Biochemist: The surface in question is a mostly helical face of HPr, the bacterial phosphocarrier protein, with adjoining loops and a mix of hydrophobic and charged side chains. An 88-residue minibinder is meant to cover it.

The target sequence: MVETTVTVRHEVGLHARPAAIFVKTAQGFDSSITLTNLTRGSDPVDAKSIIAVFKIAIAKDHEVRIQADGPDEEAALQSLKGLIESNFGE

The starting binder: SELAYFENLVELLEIIAENPEDFIPKKMEKEFKDFLKEIKKYAKKAKKEVKNNGGKDFLKDKEDAKKVYELVKRAEEMIAKIDKHMNQ

In silico complex, binder last:
């Protein structure tokens, strides 16, 4: 299991198009992946579920935790962290 | 607020509708498009009434609150089906 924290800088946070991109990316990995909104103090949710990610209400400047556990855990972690750090390619 | 959550759900559905083949089973597309049209119409009505009332909570009207609740539940059920499809 690997984990990291990263700050979401996107103006709309992690919902709408950024959320769709993030979740679709997470679904491409075999590992179990969880996402936690540390700023709001959410429970960890399945990063591969659109409704779960939507419900933890990640806004601009929120700090989140990504956890990945599985055969491709390091690749999953780095890909999702990079997606957030690159502001979803925007 | 409950209205903000409703508006955010509508926005998520609109994003899904931009690329329905990425998210939605083909057999569900008509149901999705029909529902999106219905929920967008009501969201527009709610937004206009909030503006006209000086930002007062639209949901104080018992019938409007009941309708928003109903639409939110239907939207969440539809998104849950989309989630299930995407994770197969």
């Amino acid at each position: 299991m690997v984990e990291t924290t990263v700050t979401v800088r996107h103006e709309v946070g992690l919902h709408a198009r950024p959320a769709a991109i993030f979740v679709k990316t997470a679904q491409g990995f075999d590992s179990s992946i969880t996402l936690t909104n540390l700023t709001r103090g959410s429970d960890p949710v399945d990063a591969k579920s659109i409704i779960a990610v939507f419900k933890i209400a990640i806004a601009k400047d929120h700090e989140v935790r990504i956890q990945a556990d599985g055969p491709d855990e390091e690749a999953a972690l780095q890909s999702l962290k990079g997606l957030i750090e690159s502001n979803f390619g925007e | 607020s409950e209205l903000a959550y409703f508006e955010n759900l509508v926005e998520l559905l609109e994003i899904i509708a931009e690329n329905p083949e990425d998210f939605i089973p083909k057999k569900m597309e008509k149901e999705f498009k029909d529902f999106l049209k219905e929920i967008k119409k009501y969201a527009k009505k709610a937004k206009k009434e909030v503006k006209n009332n000086g930002g007062k909570d639209f949901l104080k009207d018992k019938e409007d609150a009941k309708k928003v609740y109903e639409l939110v539940k239907r939207a969440e059920e539809m998104i849950a089906k989309i989630d299930k499809h995407m994770n197969q």

Structural biologist: Every structure and binding outcome here comes from computation, with no assay behind it. The starting binder, our initial lead, has no reliable predicted position on HPr.

Biochemist: The first mutant changes the binder's isoleucine 15 to valine in helix 1, plus glutamate 63 to lysine and alanine 80 to lysine in helix 3. None has a defined contact yet. Good idea or bad idea for binding?

Structural biologist: Good idea: predicted affinity rises sharply, and this becomes the current lead. Val15 rests against HPr's Ala16 and Arg17, Lys80 grazes its Ile51, and Lys63 finds no lasting partner. The smaller valine may fit better, but the substitutions arrive together, so none gets individual credit.

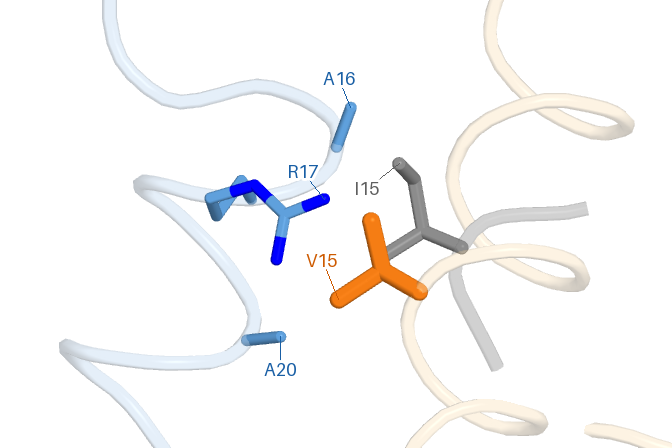
Isoleucine 15 to valine beside HPr's Ala16, Arg17 and Ala20, with the old side chain gray, the new one orange and target residues blue. Only one of the repeated predictions is pictured each time, with dashes for its possible hydrogen bonds; only those that persist from model to model count as bonds in the text.

Biochemist: Leu9, in helix 1, lies against HPr's Phe54. Is leucine 9 to lysine deleterious?

Structural biologist: Yes, severely so in the prediction, and the lead stays. The binder no longer docks convincingly. A positive charge is probably a poor replacement for hydrocarbon beside that aromatic ring.

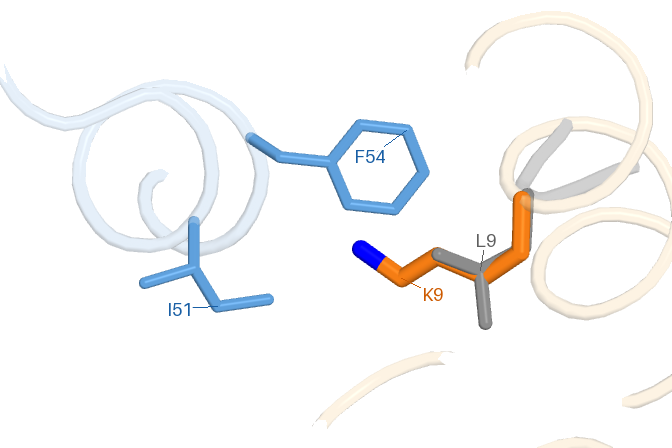
Leucine 9 to lysine, laid onto the earlier design's pose, near HPr's Ile51 and Phe54.

Biochemist: Glu76, in helix 3, leans on HPr's Ile51. Would glutamate 76 to glutamine strengthen the grip?

Structural biologist: No, the modelled grip weakens, so we keep glutamate. Gln76 only brushes the target's Ile51 and Lys55. The shapes are similar, which suggests the negative charge is useful near that lysine.

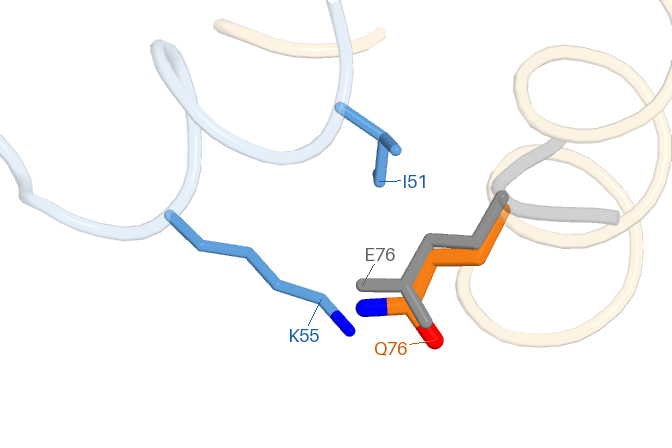
Glutamate 76 to glutamine, with HPr's Ile51 and Lys55.

Biochemist: Leu12, in helix 1, contacts HPr's Ala16, Ile50 and Phe54. Would leucine 12 to valine leave it binding any differently from the current lead?

Structural biologist: Yes, far more weakly by prediction, with no dependable placement, so leucine stays. Valine is shorter and branches next to the backbone, and it probably cannot span that hydrophobic patch.

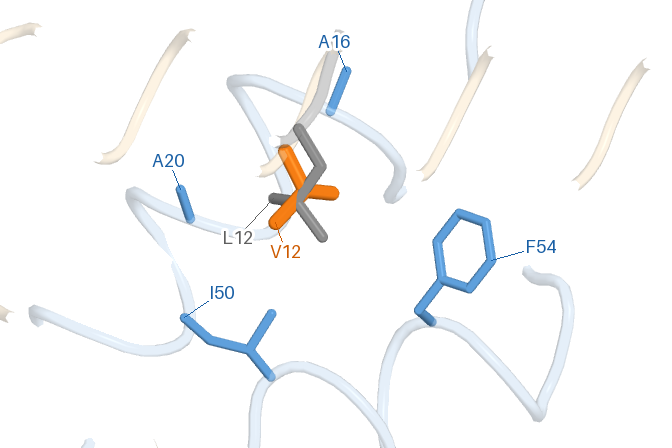
Leucine 12 to valine among HPr's Ala16, Ala20, Ile50 and Phe54.

Biochemist: Ile79, in helix 3, sits against HPr's Ile50 and Ile51. Isoleucine 79 to leucine: good idea or bad?

Structural biologist: Good; predicted affinity rises, and this is now the current lead. Leu79 keeps the target's Ile51, although both it and the binder's Met86 lose touch with Ile50. Those losses don't explain a gain. Leucine generally suits helices better, which may contribute.

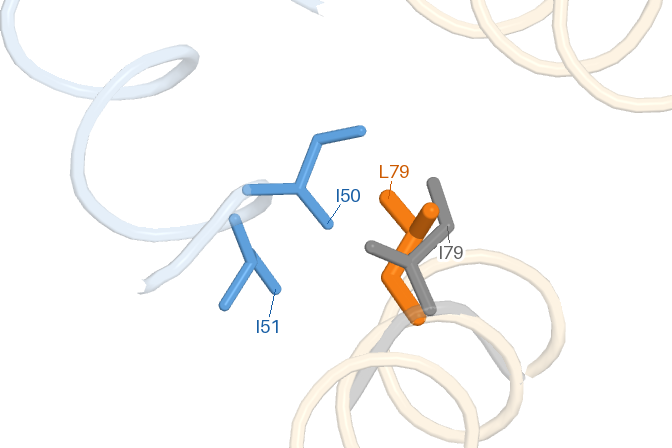
Isoleucine 79 to leucine beside HPr's Ile50 and Ile51.

Biochemist: In helix 1, Glu11 skims HPr's Ala16, Leu12 covers the hydrophobic patch, and Glu18 forms a salt bridge with HPr's Arg17. Is it deleterious to combine glutamate 11 to isoleucine, leucine 12 to isoleucine and glutamate 18 to glutamine?

Structural biologist: Yes, predicted binding falls steeply, and none is kept. No credible complex emerges. Glutamine cannot form the salt bridge, and isoleucine branches early as valine does, but I cannot apportion the blame.

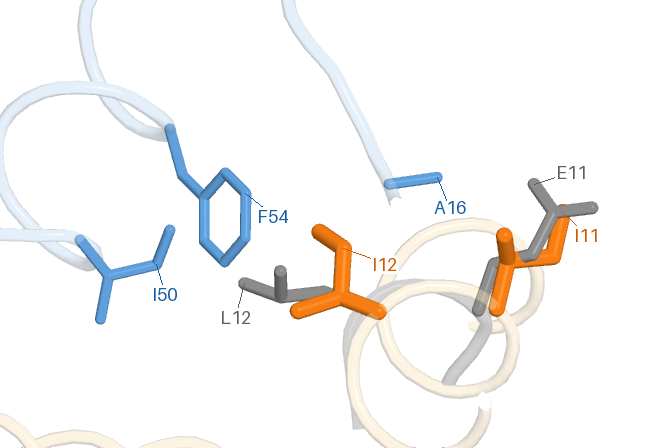
Leucine 12 to isoleucine and glutamate 11 to isoleucine, with HPr's Ala16, Ile50 and Phe54.

Biochemist: Besides Leu12 on its patch, the binder has Ile16 of helix 1 against HPr's Ile50, and a loop residue, Phe23, against HPr's Ala20. Would leucine 12 to methionine, isoleucine 16 to valine and phenylalanine 23 to isoleucine tighten the hold?

Structural biologist: No, the computed hold is much weaker, and the lead stands. The binder again lacks a settled position. All these side chains remain hydrophobic, so shape seems to matter, though the culprit is unclear.

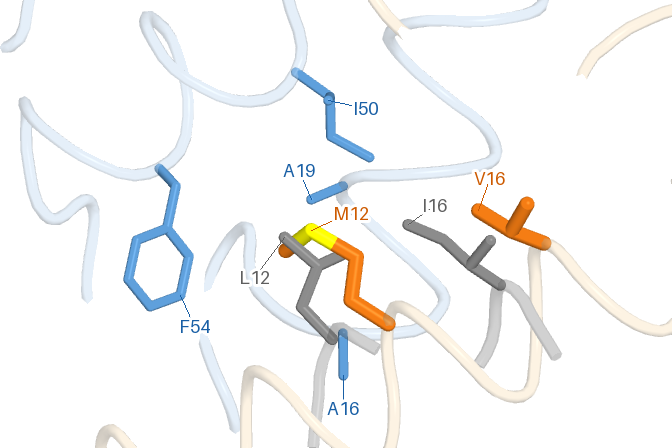
Leucine 12 to methionine and isoleucine 16 to valine, near HPr's Ala16, Ala19, Ile50 and Phe54.

Biochemist: Take that same Phe23, on HPr's Ala20. Would phenylalanine 23 to tyrosine alone make any difference?

Structural biologist: Essentially none to predicted binding, so the lead keeps phenylalanine. Tyr23 still lies on the target's Ala20. Presumably the ring does the work and the hydroxyl is merely accommodated.

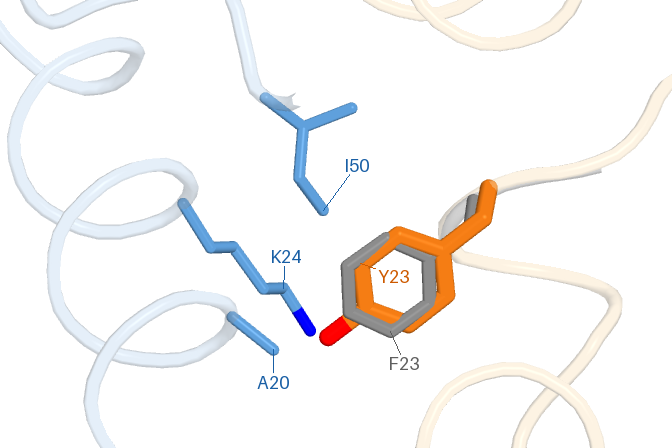
Phenylalanine 23 to tyrosine, with HPr's Ala20, Lys24 and Ile50.

Biochemist: Asn87, at the end of helix 3, hydrogen-bonds to the backbone of Lys48 in an HPr loop. Is asparagine 87 to aspartate a good idea?

Structural biologist: A bad one; predicted binding drops, and asparagine stays. Asp87 has no persistent target contact, and the binder's Asp83 stops nestling against HPr's Ile50. Asparagine probably donates its hydrogen bond to a backbone carbonyl, which charged aspartate cannot do.

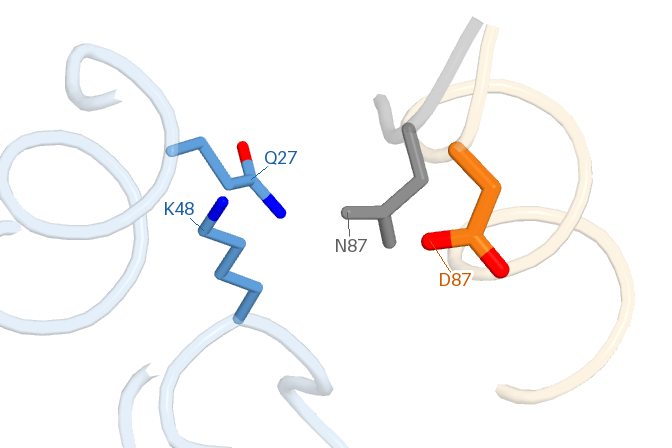
Asparagine 87 to aspartate near HPr's Gln27 and Lys48.

Biochemist: Val15 touches HPr's Ala16 and Arg17, Phe23 its Ala20, and Ile82 of helix 3 just reaches its Ile50. Does it hurt to combine valine 15 to isoleucine, phenylalanine 23 to glycine and isoleucine 82 to lysine?

Structural biologist: Yes, predicted binding suffers greatly, so all are dropped. Ile15 and Lys82 keep their predecessors' contacts, but Gly23 holds nothing. The binder also loses Asn87's hydrogen bond and a salt bridge the current lead makes between Glu76 and HPr's Lys55. Removing the ring is a plausible cause, though not an isolated one.

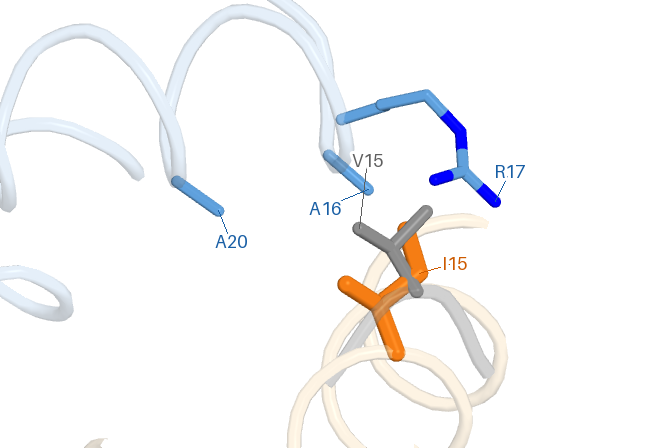
Valine 15 to isoleucine beside HPr's Ala16, Arg17 and Ala20.

Biochemist: Asp83, in helix 3, fits against HPr's Ser49 and Ile50, hydrogen-bonding to the serine and to the isoleucine's backbone. Would aspartate 83 to glutamate strengthen the grip?

Structural biologist: No, it greatly weakens the predicted grip, and aspartate remains. Glu83 still bonds to the target's Ser49 but loses Ile50, and the binder's Asn87 lets go of HPr's Lys48. The charge is unchanged, so the extra methylene likely puts the carboxylate out of register.

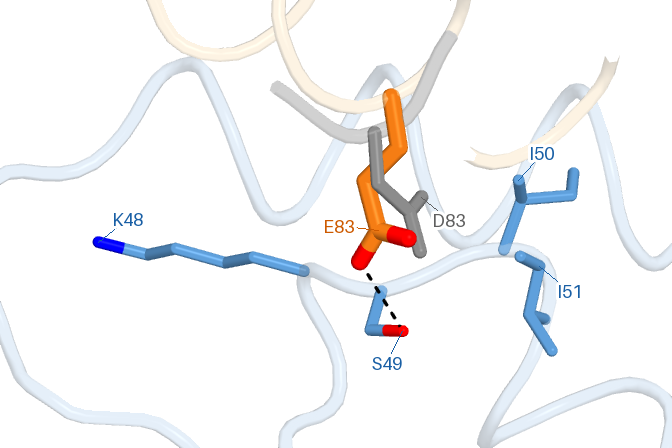
Aspartate 83 to glutamate, with HPr's Lys48, Ser49, Ile50 and Ile51.

Biochemist: Back to Leu9, against HPr's Phe54. Would leucine 9 to glutamate bind any differently from the current lead?

Structural biologist: Yes, it is expected to bind more weakly, and is set aside. Glu9 still touches the target's ring, and the damage is milder than with lysine. Either charge seems unwelcome here, perhaps because the site is partly shielded from water.

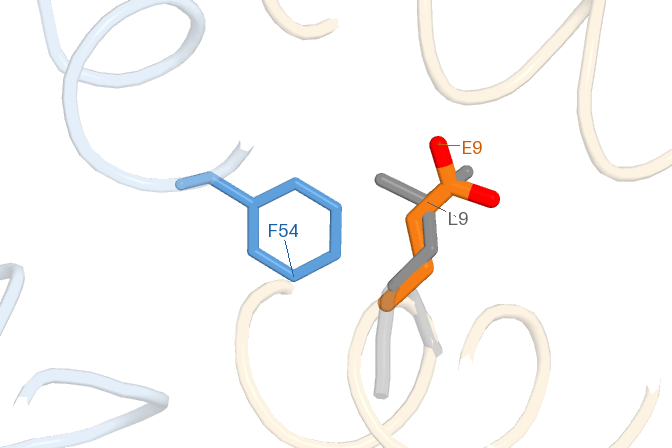
Leucine 9 to glutamate beside HPr's Phe54.

Biochemist: Tyr5, in helix 1, also contacts HPr's Phe54, while Glu18 pairs with its Arg17 and Phe23 covers its Ala20. Tyrosine 5 to phenylalanine, glutamate 18 to glutamine and phenylalanine 23 to isoleucine: good idea or bad?

Structural biologist: Bad; modelled affinity plunges, and the lead is unchanged. Phe5 keeps its partner, but Gln18 and Ile23 disengage. The binder's Asn8 leaves HPr's Phe54, Asp22 loses a salt bridge to HPr's Lys24, and Asp83 fits less closely against HPr's Ile50. I suspect positions 18 and 23, without being able to separate the substitutions.

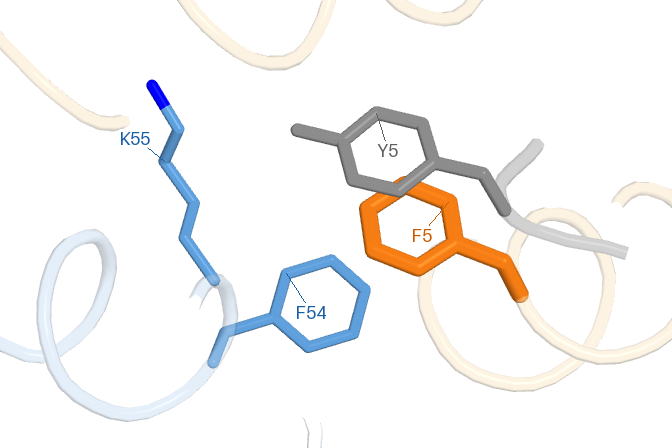
Tyrosine 5 to phenylalanine, with HPr's Phe54 and Lys55.

Biochemist: Val15 meets HPr's Ala16 and Arg17, Glu18 pairs with that arginine, and Glu76 engages HPr's Ile51 and Lys55. Is a mutant with valine 15 to lysine, glutamate 18 to asparagine and glutamate 76 to leucine worse off?

Structural biologist: Much worse, according to the prediction, so it goes no further. It finds no trustworthy binding position. It removes the acidic partners of the target's Arg17 and Lys55 and adds positive charge beside that arginine, any of which could contribute.

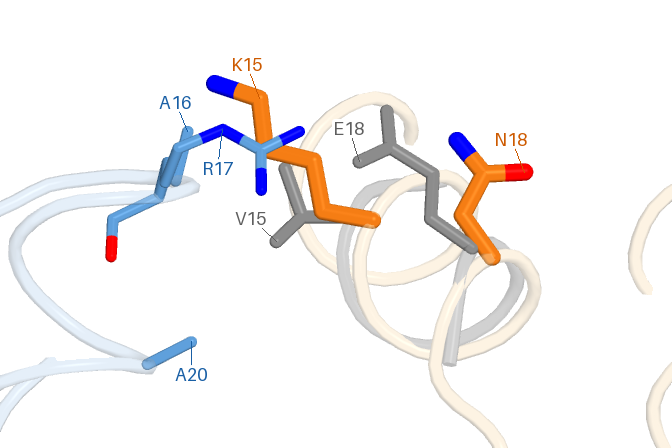
Valine 15 to lysine and glutamate 18 to asparagine, laid onto the earlier design's pose, near HPr's Ala16, Arg17 and Ala20.

Biochemist: Met86, in helix 3, rests on HPr's Gln27. Would methionine 86 to phenylalanine improve the hold?

Structural biologist: No, the computed hold loosens, and methionine stays. Phe86 still meets the target's Gln27, but the binder's Asp83 loses its snug fit with HPr's Ile50, and Asn87 loses its hydrogen bond. The rigid ring may nudge this end of the helix away.

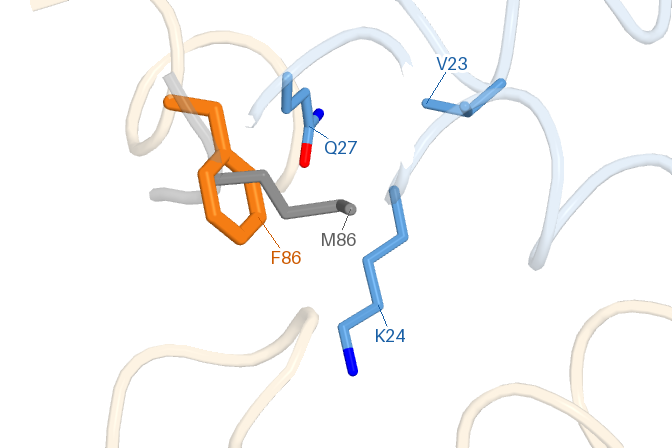
Methionine 86 to phenylalanine among HPr's Val23, Lys24 and Gln27.

Biochemist: Glu11 makes only glancing contact with HPr's Ala16. Would glutamate 11 to phenylalanine change binding?

Structural biologist: Yes, it is predicted to be weaker, so glutamate is retained. Phe11 actually makes fuller contact with that alanine, so the contacts don't account for the decline.

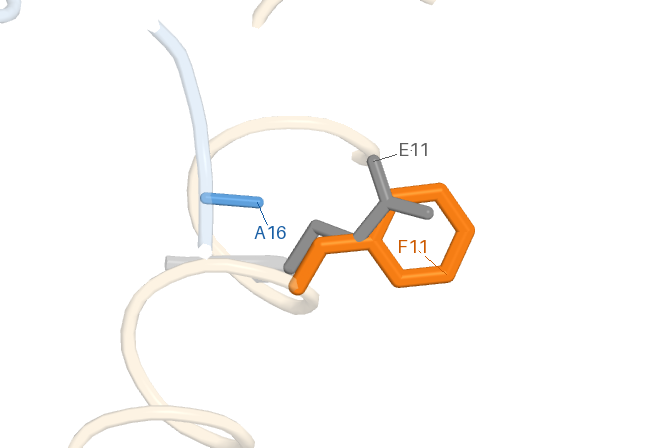
Glutamate 11 to phenylalanine beside HPr's Ala16.

Biochemist: Leu9 touches HPr's Phe54, the loop residue Asp22 lies against HPr's Lys24 in a salt bridge, and Val72 of helix 3 has no regular target contact. Leucine 9 to alanine, aspartate 22 to glutamate and valine 72 to isoleucine: good idea or bad?

Structural biologist: Good; predicted affinity rises, and this takes over as the current lead. Ala9 still touches the target's Phe54, Glu22 only grazes its Lys24, and Ile72 stays clear of the interface. The binder's Asn8 moves from HPr's Phe54 to His15, Leu79 gains that phenylalanine, and Lys80 settles onto HPr's Ile51. The salt bridges from positions 22 and 76 disappear. A smaller, uncharged residue 9 may let the helices reseat, but no mutant tests that alone.

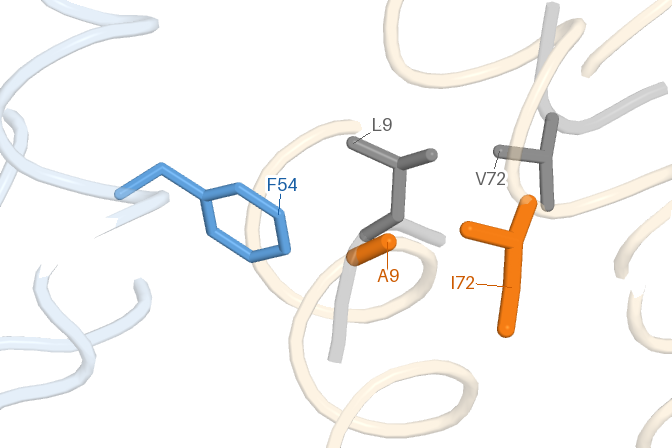
Leucine 9 to alanine and valine 72 to isoleucine, with HPr's Phe54.

Biochemist: Which design comes out best overall?

Structural biologist: That last one, with a confidently modelled interface and far better predicted binding than the start. It carries Ala9, Val15, Glu22, Lys63, Ile72, Leu79 and Lys80.

Its sequence: SELAYFENAVELLEVIAENPEEFIPKKMEKEFKDFLKEIKKYAKKAKKEVKNNGGKDFLKDKKDAKKVYELIKRAEEMLKKIDKHMNQ

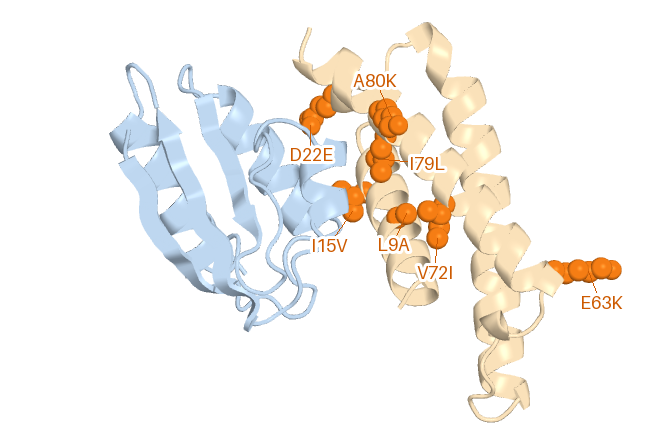
The final complex, with HPr pale blue, the binder pale orange and side chains that differ from the start as orange spheres.

Biochemist: So what does HPr want from a binder?

Structural biologist: The predictions favor well-fitted hydrophobic cover for its Ala16, Ile50, Ile51 and Phe54. On the binder, that means leucine at 12 and 79, supported by Tyr5, Val15 and an uncharged residue 9, where alanine suffices. An aromatic ring at 23 suits the target's Ala20, and flexible Met86 suits the area around its Gln27.

They also favor precise polar partners: the binder's short Asp83 for HPr's Ser49 and Ile50 backbone, and Asn87 for its Lys48 backbone. Glutamate is preferred to glutamine at 76, although its salt bridge appears dispensable. Glu18 opposite HPr's Arg17 looks worth keeping, but is only ever changed alongside other residues.

On the binder, the predictions argue against charge at 9, valine at 12, phenylalanine at 11 or 86, a longer acid at 83 and aspartate at 87.